Target, a putative bacterial NADPH-quinone reductase (modulator of drug activity B): MILNFPIFWFSAPAMLKVWIDRVLVSGICYGGKRFYDQGGLAGKKALVTVTLGGREHMFGEEAIHGPLQDMLRPILRGTLAYVGFDVLEPFVAWHVPYISDEARQQFLVDYTQRLQHLSDDLALVFPRLSQFDGQLYPLPYGA

Starting design, a 90-residue minibinder: DDIIIVDFYPDPDDDSSHLFVIDYDEDDGRLTLYLFSDDDDDLEEVFEARIDDRDDVFSPAVLLFFMEPNRVPFDEVIPLLRDYLRRRRR

The predicted pose of the binder on its target:
């Protein structure tokens, strides 16, 4: 699954959230112990692609907007990983409204290349259910 | 086996927003374009095409909607995509 959207208010657009709520149906995609690596969509890949008006240096641990991964955590971990997707590293198009036509074309080339080689991409690492007990307390290391 | 692409497309001339949803079945080469809007409970099927090469689904013409929302008016998006994919049908 590929989700392409601009960041609005450090989040996904409302329309995308409506679609997600309709498509990711309880009892099919998740439910009971069927979440994360046991989710109904386990074995499928997801790629999030975002555009931002801001520049990369505005996002990070000490940057004015904080780290981009905090803004994306609800979609990457709380939604896509939750239903079982192997979540690929997001493709981020910085400063898109203000870039030259040449830079914009280079983004399209890079993105097309990424999409043609998705089978080679590494998934982001999330905790597995086997690391937690029946009440979701973390298990000790060495289990 | 399905490739699902969801593109958010703002309409700068209208306060509405849209999702284009592409469902491509790699096994039979069937591409279906859906439109999803705020007010509907279901996806509206817009058109269907046969695409033999999956890489044509990821072509720059499909990706232009994502990177250039101010260059293609919303009312031109569906005809342009249909014409592009029609040339890929064999």
């Amino acid at each position: 699954m590929i989700l392409n959207f601009p960041i609005f208010w450090f989040s996904a657009p409302a329309m995308l959230k409506v679609w997600i709520d309709r498509v990711l149906v309880s009892g099919i995609c998740y439910g009971g112990k069927r979440f994360y690596d046991q989710g109904g969509l386990a074995g499928k890949k997801a790629l999030v692609t975002v555009t931002l008006g801001g520049r990369e240096h505005m996002f990070g641990e000490e940057a004015i907007h904080g780290p981009l991964q905090d803004m994306l955590r609800p979609i990457l971990r709380g939604t896509l990983a939750y239903v079982g997707f192997d979540v690929l590293e997001p493709f981020v198009a910085w400063h898109v409204p203000y870039i030259s036509d040449e830079a914009r074309q280079q983004f399209l080339v890079d993105y097309t290349q990424r999409l043609q080689h998705l089978s080679d991409d590494l998934a982001l690492v999330f905790p597995r259910l086997s690391q937690f007990d029946g009440q979701l307390y973390p298990l000790p290391y060495g289990a | 086996d399905d490739i699902i692409i969801v593109d958010f497309y703002p309409d700068p001339d209208d306060d509405s927003s849209h999702l284009f949803v592409i469902d491509y079945d790699e096994d039979d080469g069937r591409l279906t374009l859906y439109l999803f809007s705020d007010d509907d409970d279901d996806l509206e099927e817009v058109f269907e095409a046969r695409i033999d090469d999956r890489d044509d689904v990821f072509s720059p013409a499909v990706l232009l909607f994502f990177m250039e929302p101010n260059r293609v008016p919303f009312d031109e998006v569906i005809p342009l995509l249909r014409d592009y994919l029609r040339r890929r049908r064999r």

The site has three parts. Binder strand 1 pairs with the target strand at I2 and N4. Binder strands 2 to 4 face a target helix carrying M15, L16, V18, W19 and R22. Binder helix 1 lies against another, carrying F107, L108, Y111 and L115.

All structures and effects described here come from computational prediction, not measurement. Each trial makes substitutions in the parent, the best binder so far, and is compared with it.

## Trial 1: P69L

P69L increases predicted affinity. The proline, in binder helix 1, has no lasting contact with the target. Leucine packs against target V96, R104 and L108, and forms a hydrogen bond with R104 involving the backbone. The pose shifts, bringing binder F65 against target F91. The longer nonpolar side chain probably covers surface that proline cannot reach. L69 is carried forward.

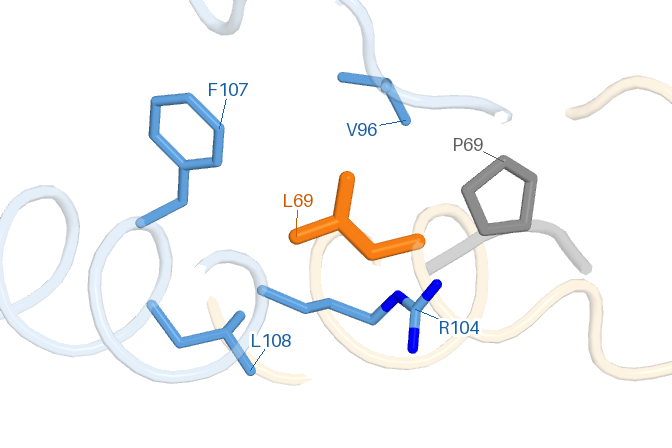
P69L near target V96, R104, F107 and L108, with the old binder overlaid on the new pose (old side chain gray, new orange, target residues blue). These views use one predicted model apiece and draw its polar contacts as dashes; some don't hold up in repeat predictions, and the text doesn't count them.

## Trial 2: A61P

Predicted affinity decreases with A61P. Both residues only graze target Y111 and L115, but binder E68 loses its hydrogen bond to target N4. Proline lacks a backbone NH and may distort helix 1. The parent stays.

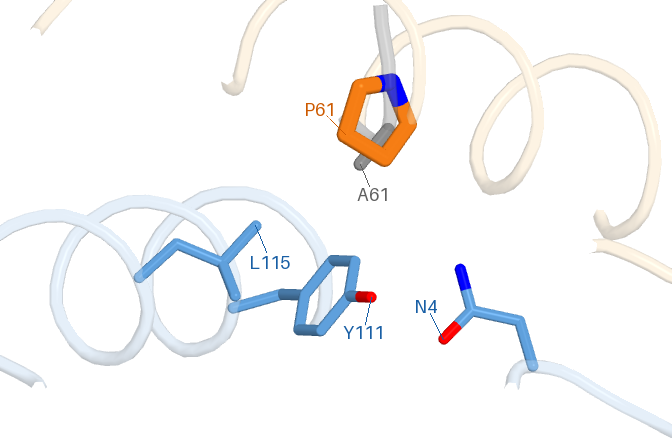
A61P beside target N4, Y111 and L115.

## Trial 3: F8Y

F8Y lowers predicted affinity. Binder F8, in strand 1, pairs its backbone with target N4 and packs against target F5, P6, F8 and P13. Tyrosine holds none of these contacts steadily. Its hydroxyl probably fits poorly in this nonpolar cluster, and phenylalanine is retained.

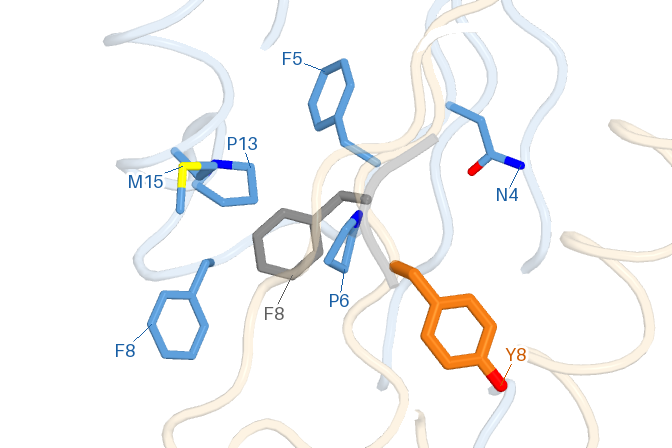
Binder F8Y with target N4, F5, P6, F8, P13 and M15.

## Trial 4: I4T, P10R, F58M

Together, I4T, P10R and F58M raise predicted affinity. Threonine, a good strand former, keeps the contacts with target I2 and W19 and adds M1. Arginine reaches target F8, where proline had no stable partner. In helix 1, methionine keeps target I2 and L115 but gives up L118. The added packing along strand 1 may explain the gain, though no substitution is tested alone. All three enter the parent.

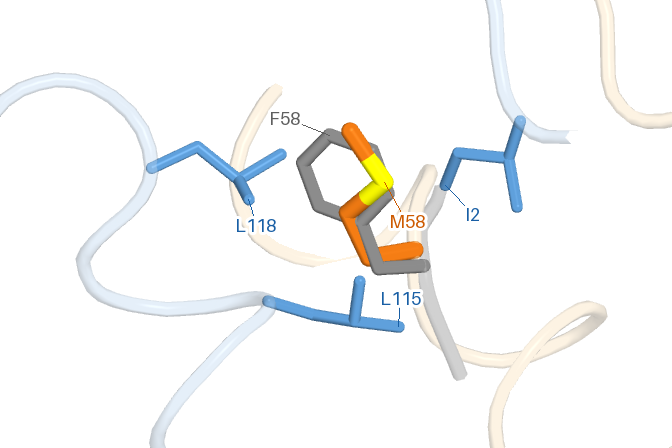
F58M with target I2, L115 and L118.

## Trial 5: V6T, R10L, A61R

V6T, R10L and A61R cause a large decrease in predicted affinity. Binder V6 packs against target L3 and W19 and pairs with I2 and N4, whereas threonine keeps only the I2 pairing. Binder L10 trades target F8 for F5 and P13, and binder R61 meets target L115. A hydroxyl in valine's nonpolar niche is a plausible cause. The set is dropped.

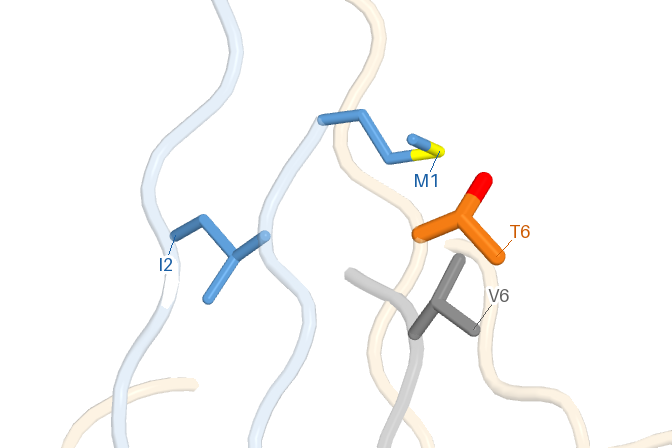
V6T near target M1 and I2, with the old binder overlaid on the new pose.

## Trial 6: H18D, L19F, D38N, D41E

With H18D, L19F, D38N and D41E, predicted affinity falls sharply. Binder L19, in strand 2, rests on target M15, L16 and W19. Phenylalanine loses L16, and neighboring binder V21 loses W19, suggesting that the ring disrupts a close fit. Binder D18 loses a faint contact with target M15, while binder N38 keeps M15 and E41 keeps the salt bridge to target R22. None is adopted.

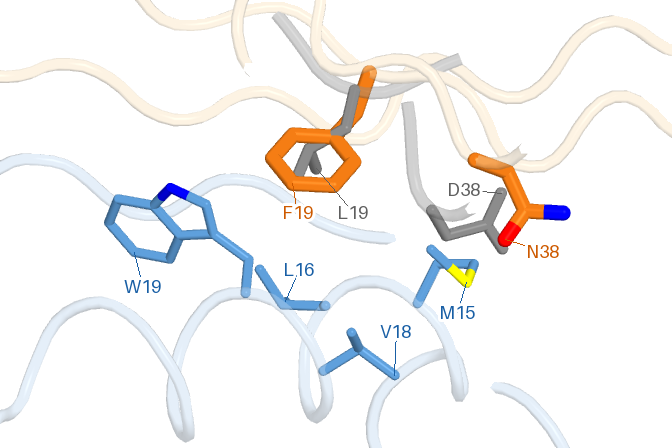
L19F and D38N against target M15, L16, V18 and W19.

## Trial 7: F36M, F65L, F66E

Predicted affinity is essentially unchanged by F36M, F65L and F66E. In strand 3, methionine keeps target V18 and exchanges W19 for M15. Binder F65, in helix 1, spans target T49, F91, A93, F107, L108 and Y111, while leucine reaches only L108 and Y111. Glutamate packs on target L108 as phenylalanine did. New contacts elsewhere with target M15 and Y111 may offset the losses. The parent stands.

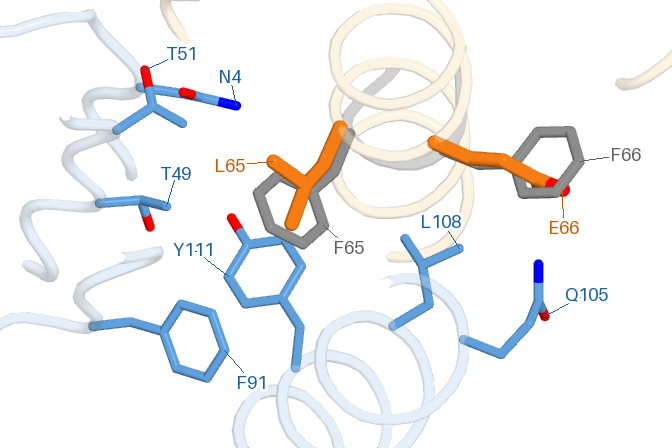
F65L and F66E with target N4, T49, T51, F91, L108 and Y111.

## Trial 8: L19I, A61L, L69K

L19I, A61L and L69K greatly decrease predicted affinity. Isoleucine keeps the same target partners as leucine. Binder L61 packs against target I2, N4, Y111 and L115, but binder F65 loses target T49, F91 and A93, perhaps displaced by the added bulk. Lysine loses target L108 and the hydrogen bond with R104, and brings a positive charge near that arginine. Either helix substitution could contribute, and the parent is kept.

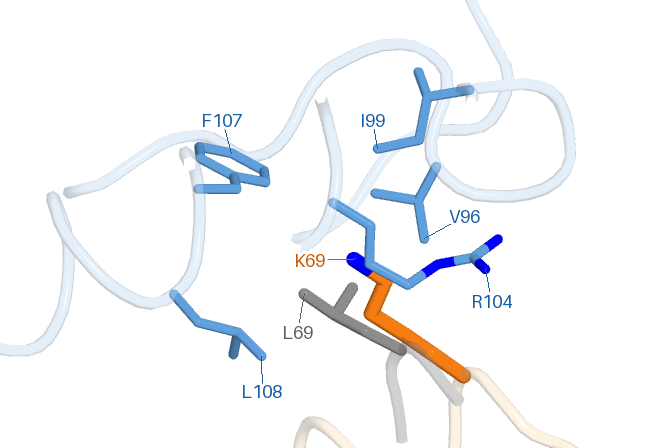
L69K with target V96, I99, R104, F107 and L108.

## Trial 9: V6I, L19M, D38H, F66V

The combination V6I, L19M, D38H and F66V decreases predicted affinity. The pose moves, and binder strand 1 leaves target I2 and N4 to pair with target K45, L47 and T49. Binder M19 loses target W19, while binder H38 and V66 keep their partners. The slightly larger isoleucine may not fit valine's niche, but the shift makes blame hard to assign. Nothing carries forward.

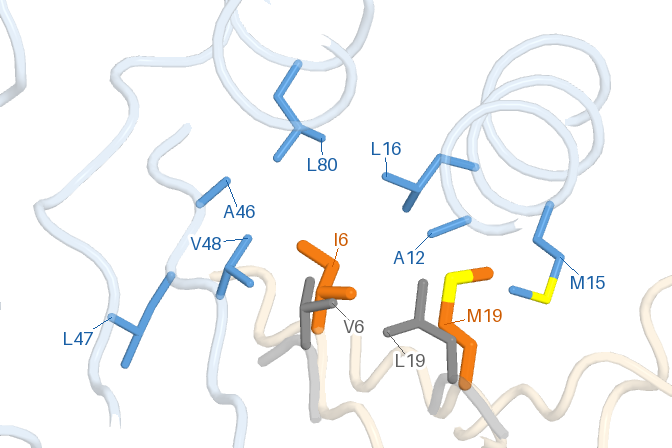
V6I and L19M near target M15, L16, L47, V48 and L80, with the old binder overlaid on the new pose.

## Trial 10: L19Q, F36L, D38G, D41E

A steep drop in predicted affinity follows L19Q, F36L, D38G and D41E. Glutamine hydrogen-bonds to the backbone of target L16 but loses W19. Binder L36 exchanges target V18 and W19 for M15, which glycine only brushes. Binder E41 hydrogen-bonds with target R22 without a salt bridge. One new polar bond seems a poor trade for packing around the tryptophan. The parent remains.

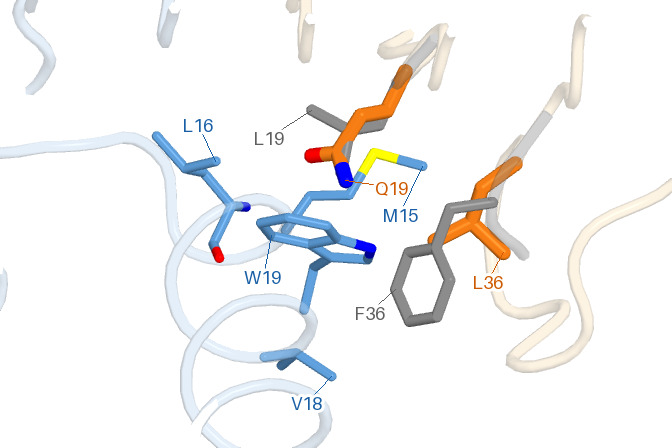
L19Q and F36L facing target M15, L16, V18 and W19.

## Trial 11: L19I, F36M, F65E

L19I, F36M and F65E lower predicted affinity by a large margin. Isoleucine now loses target W19, although methionine covers target M15, V18 and W19. Glutamate keeps none of the contacts of binder F65, probably because a carboxylate is costly to bury in that largely hydrophobic pocket. The variant is set aside.

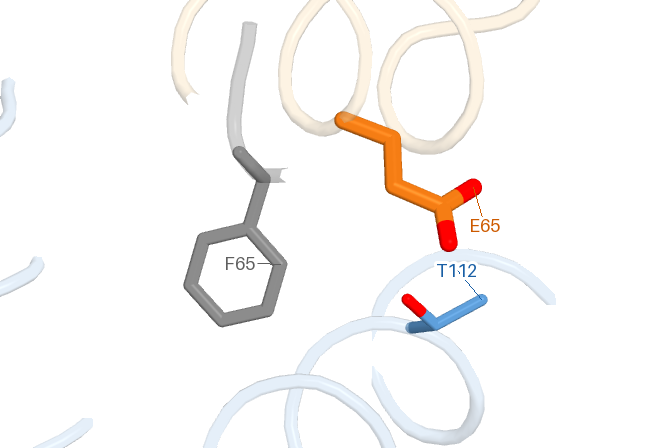
F65E near target T112, with the old binder overlaid on the new pose.

## Trial 12: F36L, D41E, A61H, V62I

F36L, D41E, A61H and V62I leave predicted affinity about level. Leucine gives up target V18 and W19, and glutamate replaces the salt bridge to target R22 with a hydrogen bond involving the backbone. Histidine packs on target I2, N4 and Y111 and hydrogen-bonds to Y111, while isoleucine meets target L115. Gains and losses may cancel. Because F36L and D41E are tolerated here, L19Q or D38G becomes a likelier cause of the result in trial 10. The parent is unchanged.

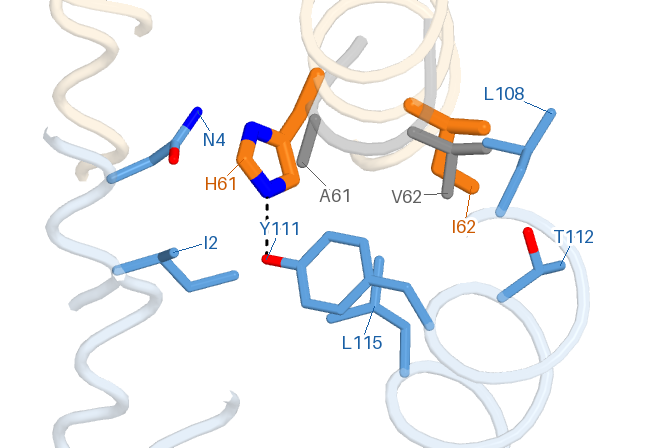
A61H and V62I with target I2, N4, L108, Y111, T112 and L115.

## Trial 13: R10Q, V21T, F36N, F65I

Predicted affinity decreases greatly with R10Q, V21T, F36N and F65I. The binder cannot be placed reliably, so its new contacts are unknown. In the parent, binder R10 touches target F8, V21 and F36 both touch target W19, and F65 fills its pocket. Making both W19 neighbors polar may be harmful, but this is uncertain. The set is discarded.

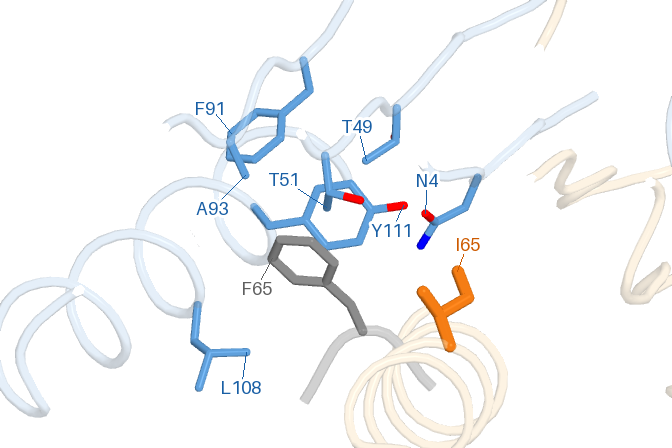
F65I near target T49, F91, A93, L108 and Y111, with the variant overlaid on the parent's pose.

## Trial 14: F8V, F65Q, F66L, L69Y

F8V, F65Q, F66L and L69Y reduce predicted affinity. Valine preserves the strand pairing but no longer reaches target F8. Glutamine retains only target Y111, and leucine stays on target L108. Tyrosine adds target A93 and F107 but loses the hydrogen bond with R104. Its extra packing apparently does not repay the losses at binder positions 8 and 65. The parent holds.

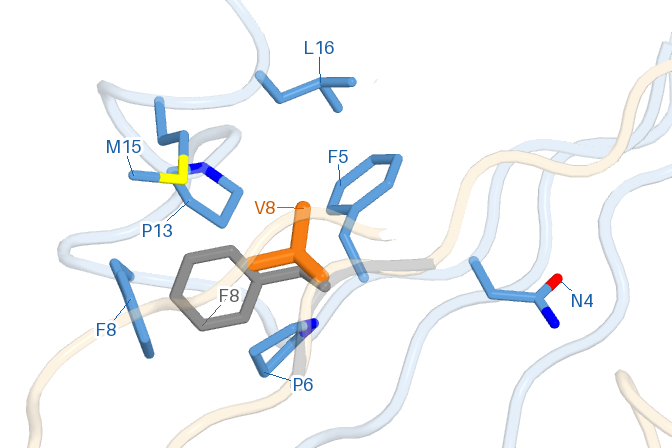
Binder F8V with target N4, F5, P6, F8, P13, M15 and L16.

## Trial 15: F65Y, F66L, E68M

Under F65Y, F66L and E68M, predicted affinity goes down. Tyrosine keeps only target F107 and Y111, perhaps because its hydroxyl resists burial. Leucine again packs on target L108. Methionine cannot replace the glutamate's hydrogen bond to target N4 and merely grazes target T51. These substitutions are left behind.

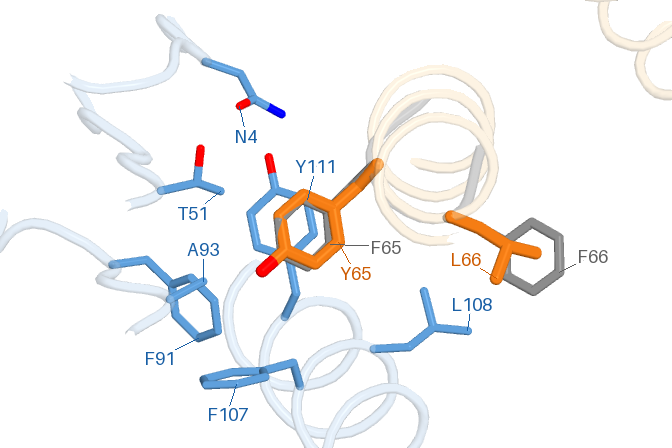
F65Y and F66L with target N4, T51, F91, A93, F107, L108 and Y111.

## Trial 16: D7S, E44R, V62R, F66E

D7S, E44R, V62R and F66E increase predicted affinity. Serine gives up the aspartate's hydrogen bond to target N4, and position 44, in strand 4, has no lasting contact before or after. Arginine 62 packs against target T112, which valine only skimmed, and glutamate stays on target L108. Elsewhere, binder M58 gains target L118, A61 gains target I2, and E68 hydrogen-bonds to target T51. Helix 1 may sit more closely, though no single substitution can be credited. All four are kept.

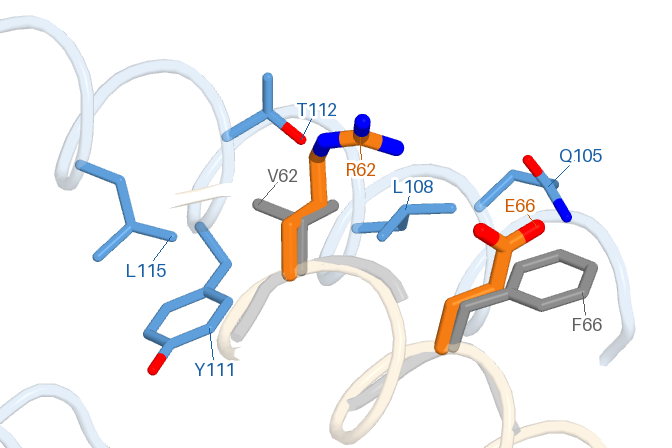
V62R and F66E beside target Q105, L108, Y111, T112 and L115.

## What the target wants

The best design carries the substitutions of trials 1, 4 and 16. Its predicted affinity is far above that of the starting design, and its interface is modelled with confidence.

Final design: DDITIVSFYRDPDDDSSHLFVIDYDEDDGRLTLYLFSDDDDDLREVFEARIDDRDDVMSPARLLFEMELNRVPFDEVIPLLRDYLRRRRR

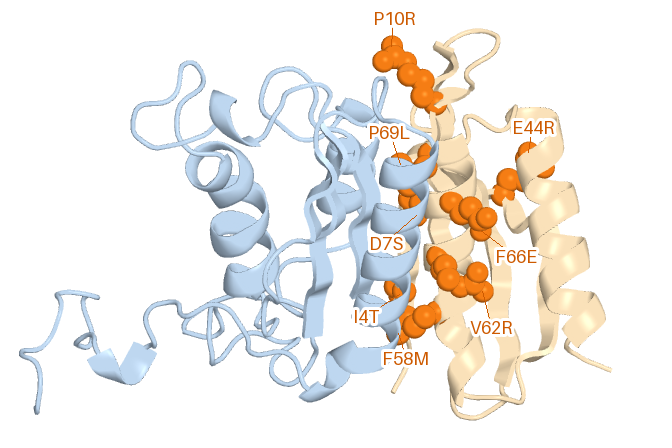
The final complex, with the target pale blue, the binder pale orange and side chains that differ from the start as orange spheres.

The predictions favor a binder strand paired with target I2 and N4, with valine at position 6 against target L3 and W19, and phenylalanine at 8 against target F5, P6, F8 and P13. Over target M15, L16 and W19, they favor leucine at 19 beside valine at 21. Every replacement of L19 accompanies a decrease in predicted affinity, although none is tested alone. Binder position 36 accepts other hydrophobic residues, and an acid at 41 faces target R22.

On helix 1, the predictions favor a hydrophobic residue at 65, where phenylalanine reaches most widely, and leucine at 69 against target V96 and R104. Binder E68 supplies hydrogen bonds to target N4 and T51, and M58 covers target I2 and L115. Positions 62 and 66 can carry charges.

The predictions argue against proline at binder position 61 and tyrosine at 8. Less directly, they disfavor polar side chains at 6, 19 and 65, and lysine at 69.